User: How can a binder grip a surface where hydrophobic side chains and exposed backbone lie among acidic and basic groups? The target is an ImmA/IrrE family metallo-endopeptidase from Actinomycetes.

Target: MLVWQEARRQARALVEEGQLAGDPYKLCRRYGIDVRVGKLPADVSGMIIKEAGRDAEILLSQDDSQNRRRFTCAHELGHYIERTAVAGDKDFSFRDLRSPGNYDLHEFFADEFAGELLMPARTFGRDLRDGVPISSLALKYGVTISAAEKRKERLEKFSEPLAESSGK

Starting minibinder: MDEKLREFQEKLVESFLIKAEEYLEEKGIDEEKYDRVLQKLFKALKKSVKYYRETYGLPEYQMSDEMKEKIVDTAFEIYEALQ

Modelled complex:
Amino acid sequence: MLVWQEARRQARALVEEGQLAGDPYKLCRRYGIDVRVGKLPADVSGMIIKEAGRDAEILLSQDDSQNRRRFTCAHELGHYIERTAVAGDKDFSFRDLRSPGNYDLHEFFADEFAGELLMPARTFGRDLRDGVPISSLALKYGVTISAAEKRKERLEKFSEPLAESSGK
Amino acid sequence: MDEKLREFQEKLVESFLIKAEEYLEEKGIDEEKYDRVLQKLFKALKKSVKYYRETYGLPEYQMSDEMKEKIVDTAFEIYEALQ
């Protein structure tokens, strides 16, 4: 399974039936991940810290908007999910900063996970095909306009086969 | 500056993954080997970026879409040469 496909599969498994999209804060509570807002180094939007035998902690920048912090939380949760669910490593130590100088395959996974969690291809993608403007989608899904624009591009570049029998 | 660098890197990785999907399918690579092959291809991508940055004296965020496409193509050439 390709990186973007695995990220989407993991995010979809966490969206409850009947919900428009996932809730990263509720999911973090379910995983015992402590989420806090505070002062972070310049150009750092968020970070996740996990030490063996301790609960993971996500730190979000107090300087970001509420919608931007929500995406950052989903992104950091994506790193946690990649490590625990995909790699199967449950008792580990790692740190990750969402503003590193090197964008790699793990960052791509985390961004794609967050995008699918907050802006699912099934619902957000359907709204796009229905002609809903980006500004309306950003409001509906609780994301920034920039995030909604980037999600549209990502869904176009990494498209899935459409289900011809489903109109959901 | 850092925002432009991140945007460049995001777009480069997107272009790389599109071509890597095509490559894996065309070569008939077993799905169980995808992670290993992608990691090697990504290392080759880093080498390709370094080559173009040093050869043309341009910071990454000033490279055109055409140059990004050449960087990705060169990455696959580097990977194949190392096999």
């Amino acid at each position: 399974m390709l990186v973007w496909q695995e990220a989407r599969r993991q995010a979809r498994a966490l969206v409850e039936e009947g919900q428009l999209a996932g809730d990263p804060y509720k999911l973090c509570r379910r995983y015992g991940i402590d989420v806090r807002v505070g002062k972070l180094p310049a150009d750092v939007s968020g970070m996740i810290i996990k030490e063996a035998g301790r609960d993971a902690e996500i730190l979000l920048s107090q300087d970001d908007s509420q919608n931007r912090r929500r995406f950052t939380c989903a992104h950091e949760l994506g790193h946690y999910i990649e490590r625990t669910a995909v790699a199967g490593d449950k008792d580990f130590s790692f740190r990750d900063l969402r503003s590193p100088g090197n964008y790699d395959l793990h960052e791509f996974f985390a961004d794609e996970f967050a995008g699918e969690l907050l802006m699912p291809a099934r619902t957000f993608g359907r709204d796009l095909r229905d002609g809903v403007p980006i500004s309306s989608l950003a409001l509906k899904y609780g994301v920034t306009i920039s995030a909604a624009e980037k999600r549209k591009e990502r869904l176009e570049k990494f498209s899935e086969p459409l289900a011809e029998s489903s109109g959901k | 500056m850092d925002e432009k660098l991140r945007e460049f890197q995001e777009k480069l990785v997107e272009s790389f993954l599109i071509k890597a999907e095509e490559y894996l399918e065309e070569k008939g690579i077993d799905e169980e080997k995808y992670d290993r092959v992608l990691q090697k291809l990504f290392k080759a991508l880093k080498k390709s970026v370094k080559y173009y940055r040093e050869t043309y004296g341009l910071p990454e965020y000033q490279m055109s879409d055409e140059m990004k496409e050449k960087i990705v193509d060169t990455a696959f050439e580097i990977y194949e040469a190392l096999q």

Model: It has to bury oily surface while accommodating nearby charges. All structures and outcomes here are computed, not measured. Mutated residues are the binder's, and their contact partners are the target's.

User: Round one puts lysine in place of Glu14, valine in place of Ile18, aspartate in place of Glu31 and arginine in place of Gln39. On helix 1, Glu14 salt-bridges Arg154 and Lys157, and Ile18 touches Phe158; the others graze the target from helix 2. What happens to binding strength?

Model: Predicted strength falls sharply, and no reliable pose emerges. Lys14 may repel those basic partners, but no mutation is isolated.

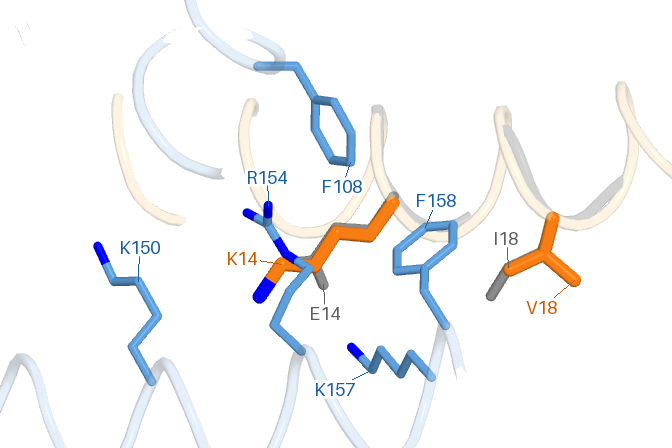
Lysine in place of Glu14 and valine in place of Ile18, overlaid on the earlier pose near target Arg154 and Phe158 (old side chains gray, new orange, target blue). Throughout, dashed lines are the polar contacts of just the one model drawn; the description keeps to bonds found in a majority of the models.

User: Is glutamate in place of Arg6, which touches Tyr103 and pairs with Glu107 and Asp111, a downgrade?

Model: Yes, a large predicted downgrade, with no dependable pose. Those target acids probably repel the new one.

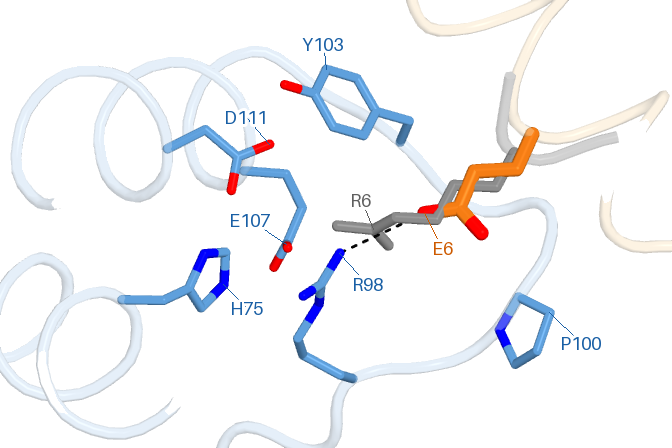
Glutamate in place of Arg6, near target Tyr103, Glu107 and Asp111.

User: Glu10 contacts Tyr103 and Lys150; Glu21 contacts Leu2 and Trp4. How is binding with arginine in place of Glu10 and serine in place of Glu21?

Model: About as strong as before, by prediction, so the starting design stays. Both keep their packing, while Arg10 faces like charges, suggesting the Lys150 salt bridge is dispensable.

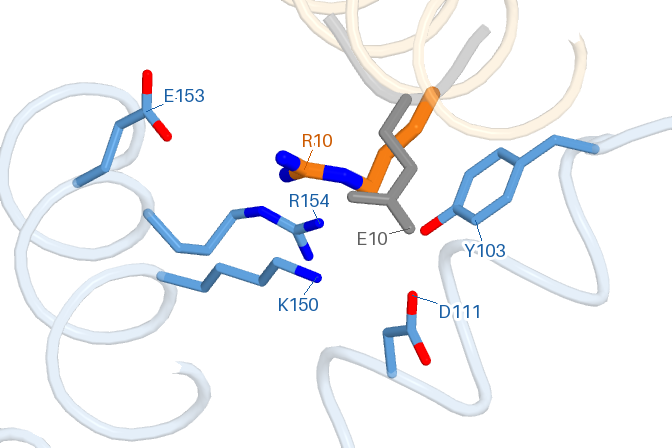
Arginine in place of Glu10, near target Tyr103, Lys150 and Arg154.

User: Would isoleucine in place of Val13, glutamine in place of Glu14, phenylalanine in place of Leu17 and leucine in place of Tyr34 help? Val13 and Leu17 touch Phe108, Glu14 holds its salt bridges, and Tyr34 meets Leu2.

Model: No, a major predicted setback, without a credible pose. Crowding or lost charge pairing could be responsible.

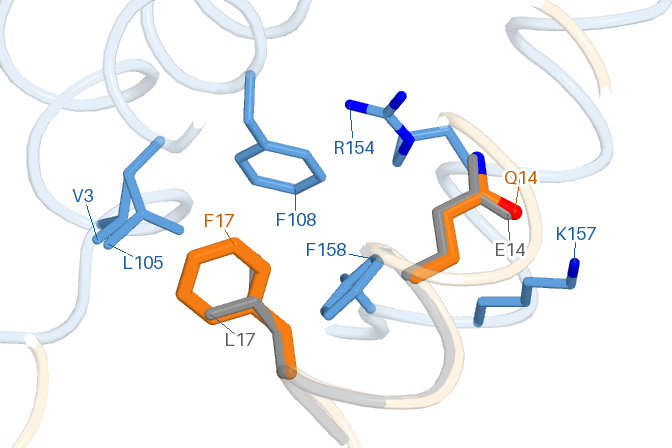
Glutamine in place of Glu14 and phenylalanine in place of Leu17, overlaid on the earlier pose near target Phe108 and Arg154.

User: What about methionine in place of Gln9, aspartate in place of Glu10, glutamate in place of Ile18 and leucine in place of Phe42? Gln9 hydrogen-bonds to the Gly101 and Tyr103 backbone; Phe42 rests against Asp104 and Leu105.

Model: Computed binding weakens greatly, and placement becomes uncertain. Lost hydrogen bonds or poorer packing may contribute.

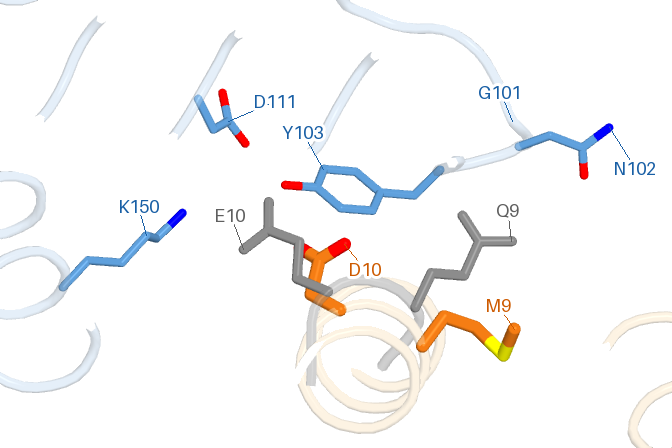
Methionine in place of Gln9 and aspartate in place of Glu10, overlaid on the earlier pose near target Gly101 and Tyr103.

User: Lys11 pairs with Glu153, and Glu31 grazes Met1. Is serine in place of Lys11, with arginine in place of Glu31, a downgrade?

Model: Yes, a predicted downgrade. Arg31 still grazes Met1, while Ser11 loses the salt bridge, a possible cause.

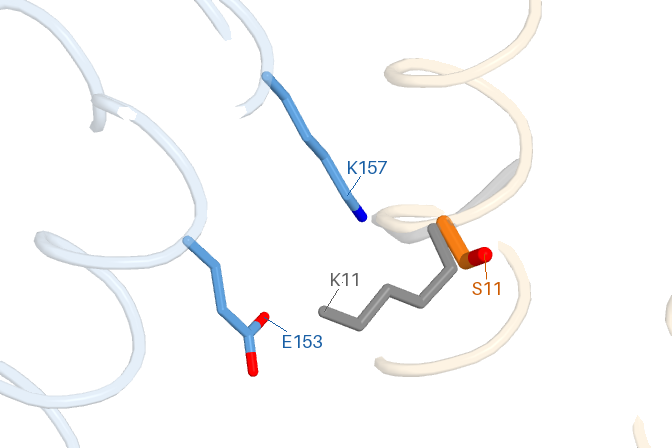
Serine in place of Lys11, near target Glu153 and Lys157.

User: How is binding with methionine in place of Asp35, glutamate in place of Leu38, glutamate in place of Tyr61 and arginine in place of Lys68? Only Leu38, on helix 2, reaches the target, brushing Val3 and Leu105.

Model: Much stronger, by prediction, making this the best design so far. Glu38 nestles against Leu2 and Val3 and hydrogen-bonds to Val3's backbone. Met35 brushes Met1 and Val86, while positions 61 and 68 make no lasting contact. Binder Glu31 gains a backbone hydrogen bond with Met1, though binder Lys11 loses its salt bridge. Securing the target's N-terminus plausibly explains the gain.

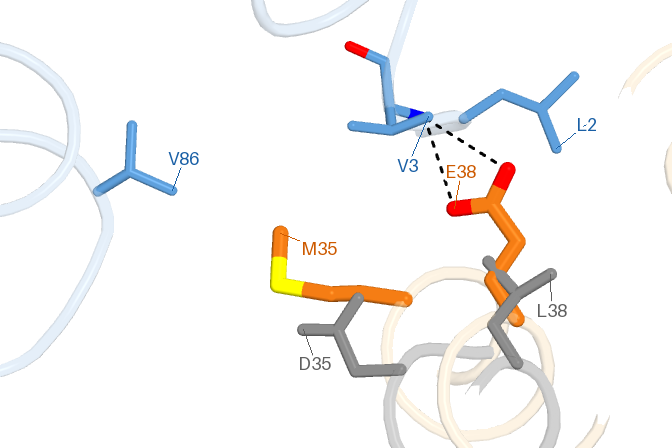
Glutamate in place of Leu38 and methionine in place of Asp35, near target Leu2, Val3 and Val86.

User: Would aspartate in place of Glu10, which contacts Tyr103 and Lys150, improve that design?

Model: No, a large setback is predicted. The shorter Asp10 pairs with Lys150 and Arg154 but leaves Tyr103, suggesting packing matters more here than charge.

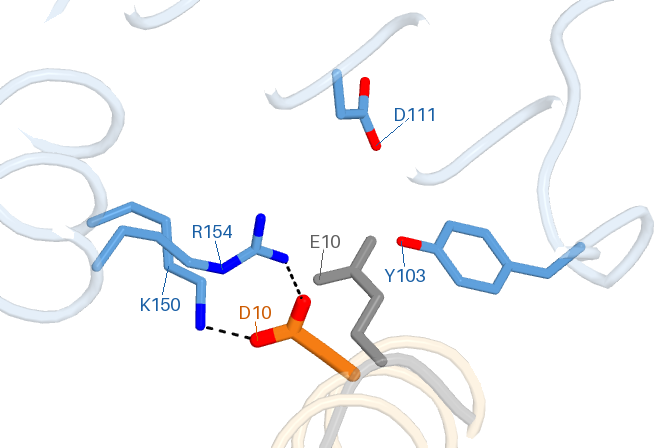
Aspartate in place of Glu10, near target Tyr103, Lys150 and Arg154.

User: What is the effect of lysine in place of Glu32, which has no steady partner, plus leucine in place of Glu38, which holds Val3's backbone?

Model: Modelled binding drops steeply. The hydrogen bonds to target Val3 and Met1 vanish, which supports a role for Glu38, although Lys32 may contribute.

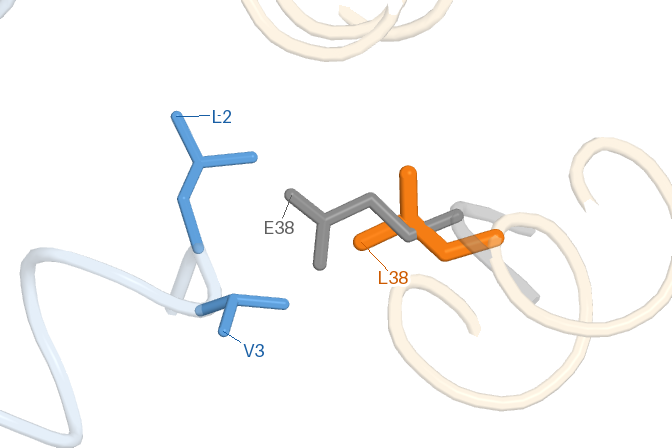
Leucine in place of Glu38, near target Leu2 and Val3.

User: Leu24 skims Leu2, and Met35 skims Met1 and Val86. Is phenylalanine in place of Leu24, with lysine in place of Met35, a step down?

Model: Yes, a predicted step down. Phe24 settles against Leu2, but binder Glu38 loses that contact and binder Glu31 loses its hydrogen bond, perhaps loosening the N-terminal grip.

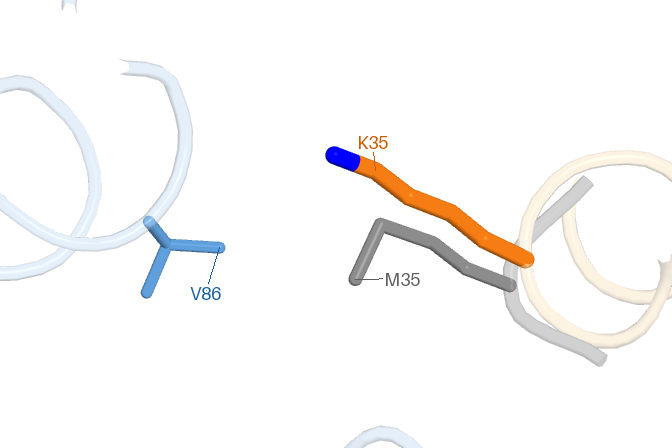
Lysine in place of Met35, near target Val86.

User: Arg6 now only grazes Asp111, and Lys70, on helix 3, lacks steady contacts. How is binding with histidine in place of Arg6 and glutamate in place of Lys70?

Model: It is expected to be stronger, and both mutations carry forward. His6 lies against Tyr103, binder Glu10 gains a salt bridge to Arg154, and Glu70 has no partner. Ring packing may help, though neither mutation is tested alone.

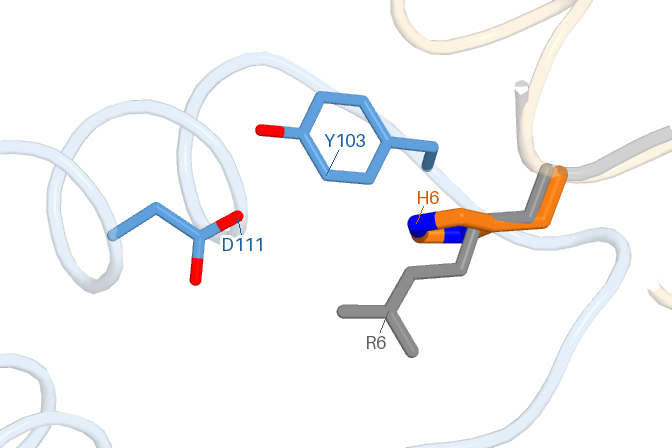
Histidine in place of Arg6, near target Tyr103 and Asp111.

User: Would glutamate in place of Asp2, glutamine in place of Glu14, proline in place of Glu31 and aspartate in place of Glu38 improve things? Asp2 touches Pro100, Glu14 pairs with Arg154 and Lys157, and the others hold the target's N-terminal backbone.

Model: No, a severe predicted setback, with no trustworthy pose. Salt bridges and hydrogen bonds may be failing together.

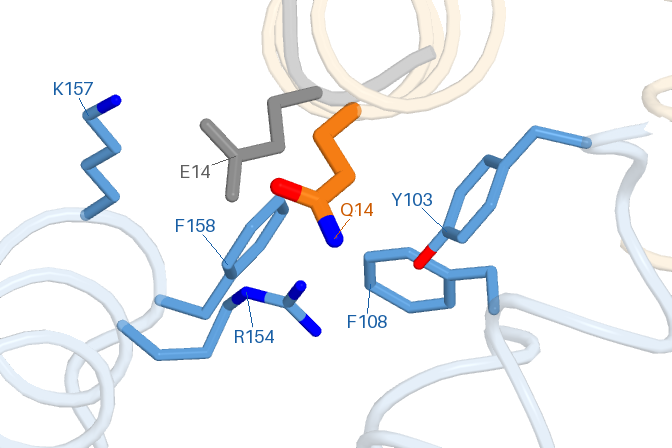
Glutamine in place of Glu14, overlaid on the earlier pose near target Arg154 and Lys157.

User: Phe16 grazes Leu105, while Leu17 sits among Val3, Leu105, Phe108 and Phe158. What do alanine in place of Phe16 and glutamine in place of Leu17 do?

Model: Predicted binding decreases greatly, leaving the pose unresolved. Polar glutamine probably suits that oily patch poorly, and losing Phe16 could also matter.

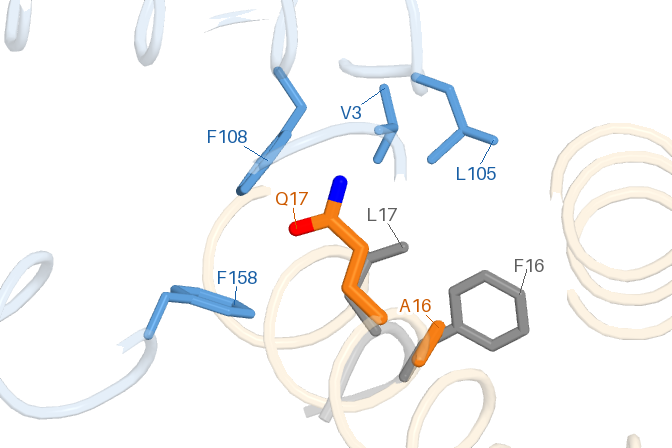
Glutamine in place of Leu17 and alanine in place of Phe16, overlaid on the earlier pose near target Leu105 and Phe108.

User: Val13 touches Tyr103 and Phe108; Ile18 touches Phe158. Is alanine in place of Val13, with valine in place of Ile18, a downgrade?

Model: Yes, a large computed one. Val18 retains Phe158, but Ala13 reaches only Tyr103. The smaller side chains probably underfill this aromatic surface.

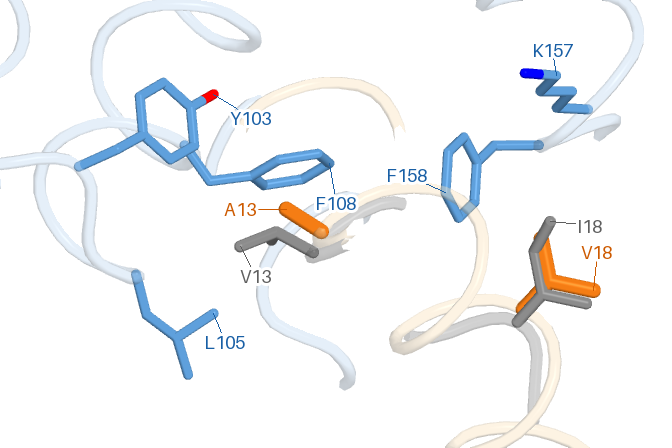
Alanine in place of Val13 and valine in place of Ile18, near target Tyr103, Phe108 and Phe158.

User: Met35 now lies against Leu2, Val3 and Glu6. How is binding with phenylalanine in place of Met35?

Model: Weaker, by prediction. Phe35 merely brushes Met1, and binder Tyr34 loses its Met1 contact. A rigid ring may not fit where flexible methionine does.

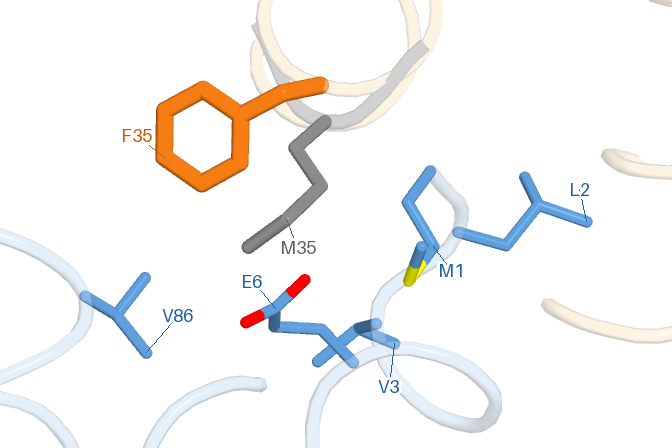
Phenylalanine in place of Met35, near target Met1, Leu2, Val3 and Glu6.

User: Would leucine in place of Met63, a loop residue without steady target contact, be an improvement?

Model: No, a predicted setback. Binder Gln9 loses its hydrogen bond to Tyr103, and binder Leu5 leaves Gly101. Leu63 has no partner either, so direct contacts don't explain this.

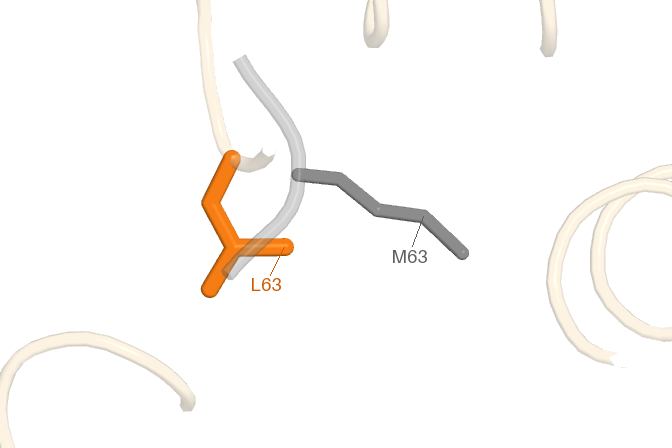
Leucine in place of Met63, with no target residue nearby.

User: Glu10 touches Tyr103, pairs with Lys150 and Arg154, and lies near Asp111. How does valine in place of Glu10 affect binding?

Model: Predicted strength increases, and the mutation is kept. Val10 preserves the Tyr103 packing without the salt bridges, perhaps benefiting from losing a charge beside Asp111.

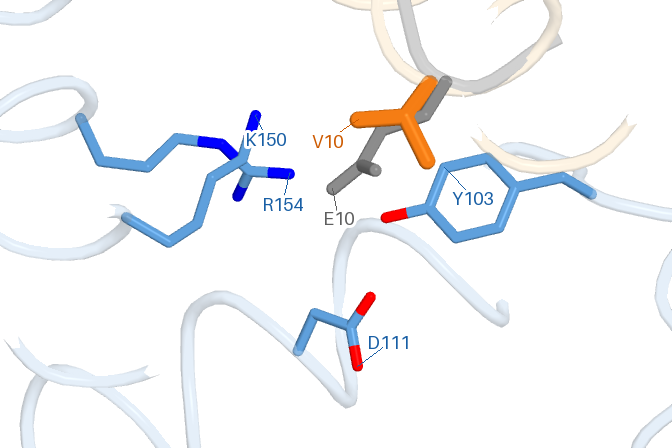
Valine in place of Glu10, near target Tyr103, Asp111 and Lys150.

User: Which design is best overall?

Model: The one carrying His6, Val10, Met35, Glu38, Glu61, Arg68 and Glu70, predicted to bind far better than the start.

Final design: MDEKLHEFQVKLVESFLIKAEEYLEEKGIDEEKYMRVEQKLFKALKKSVKYYRETYGLPEEQMSDEMREEIVDTAFEIYEALQ

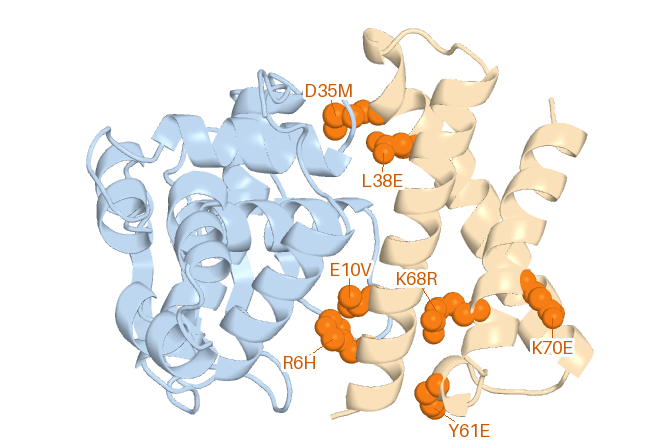
The final complex, with the target pale blue, the binder pale orange and side chains changed from the start as orange spheres.

User: What does this target want from a binder?

Model: On helix 1, the predictions favor hydrophobic Val10, Val13, Leu17 and Ile18 against target Tyr103, Phe108 and Phe158. Binder His6 adds ring packing, Gln9 hydrogen-bonds to Tyr103's backbone, and acidic Glu14 meets target Lys150, Arg154 and Lys157.

On helix 2, they favor holding the target's N-terminus through hydrogen bonds from Glu38 and Glu31's backbone, with packing from Tyr34 and flexible Met35. Binder Phe42 covers target Leu105.

They disfavor glutamate at binder position 6, aspartate at 10, phenylalanine at 35 and leucine at 63. Combined mutations also argue, less certainly, against removing the acid at 14, replacing Glu38, or making the hydrophobic face smaller or more polar.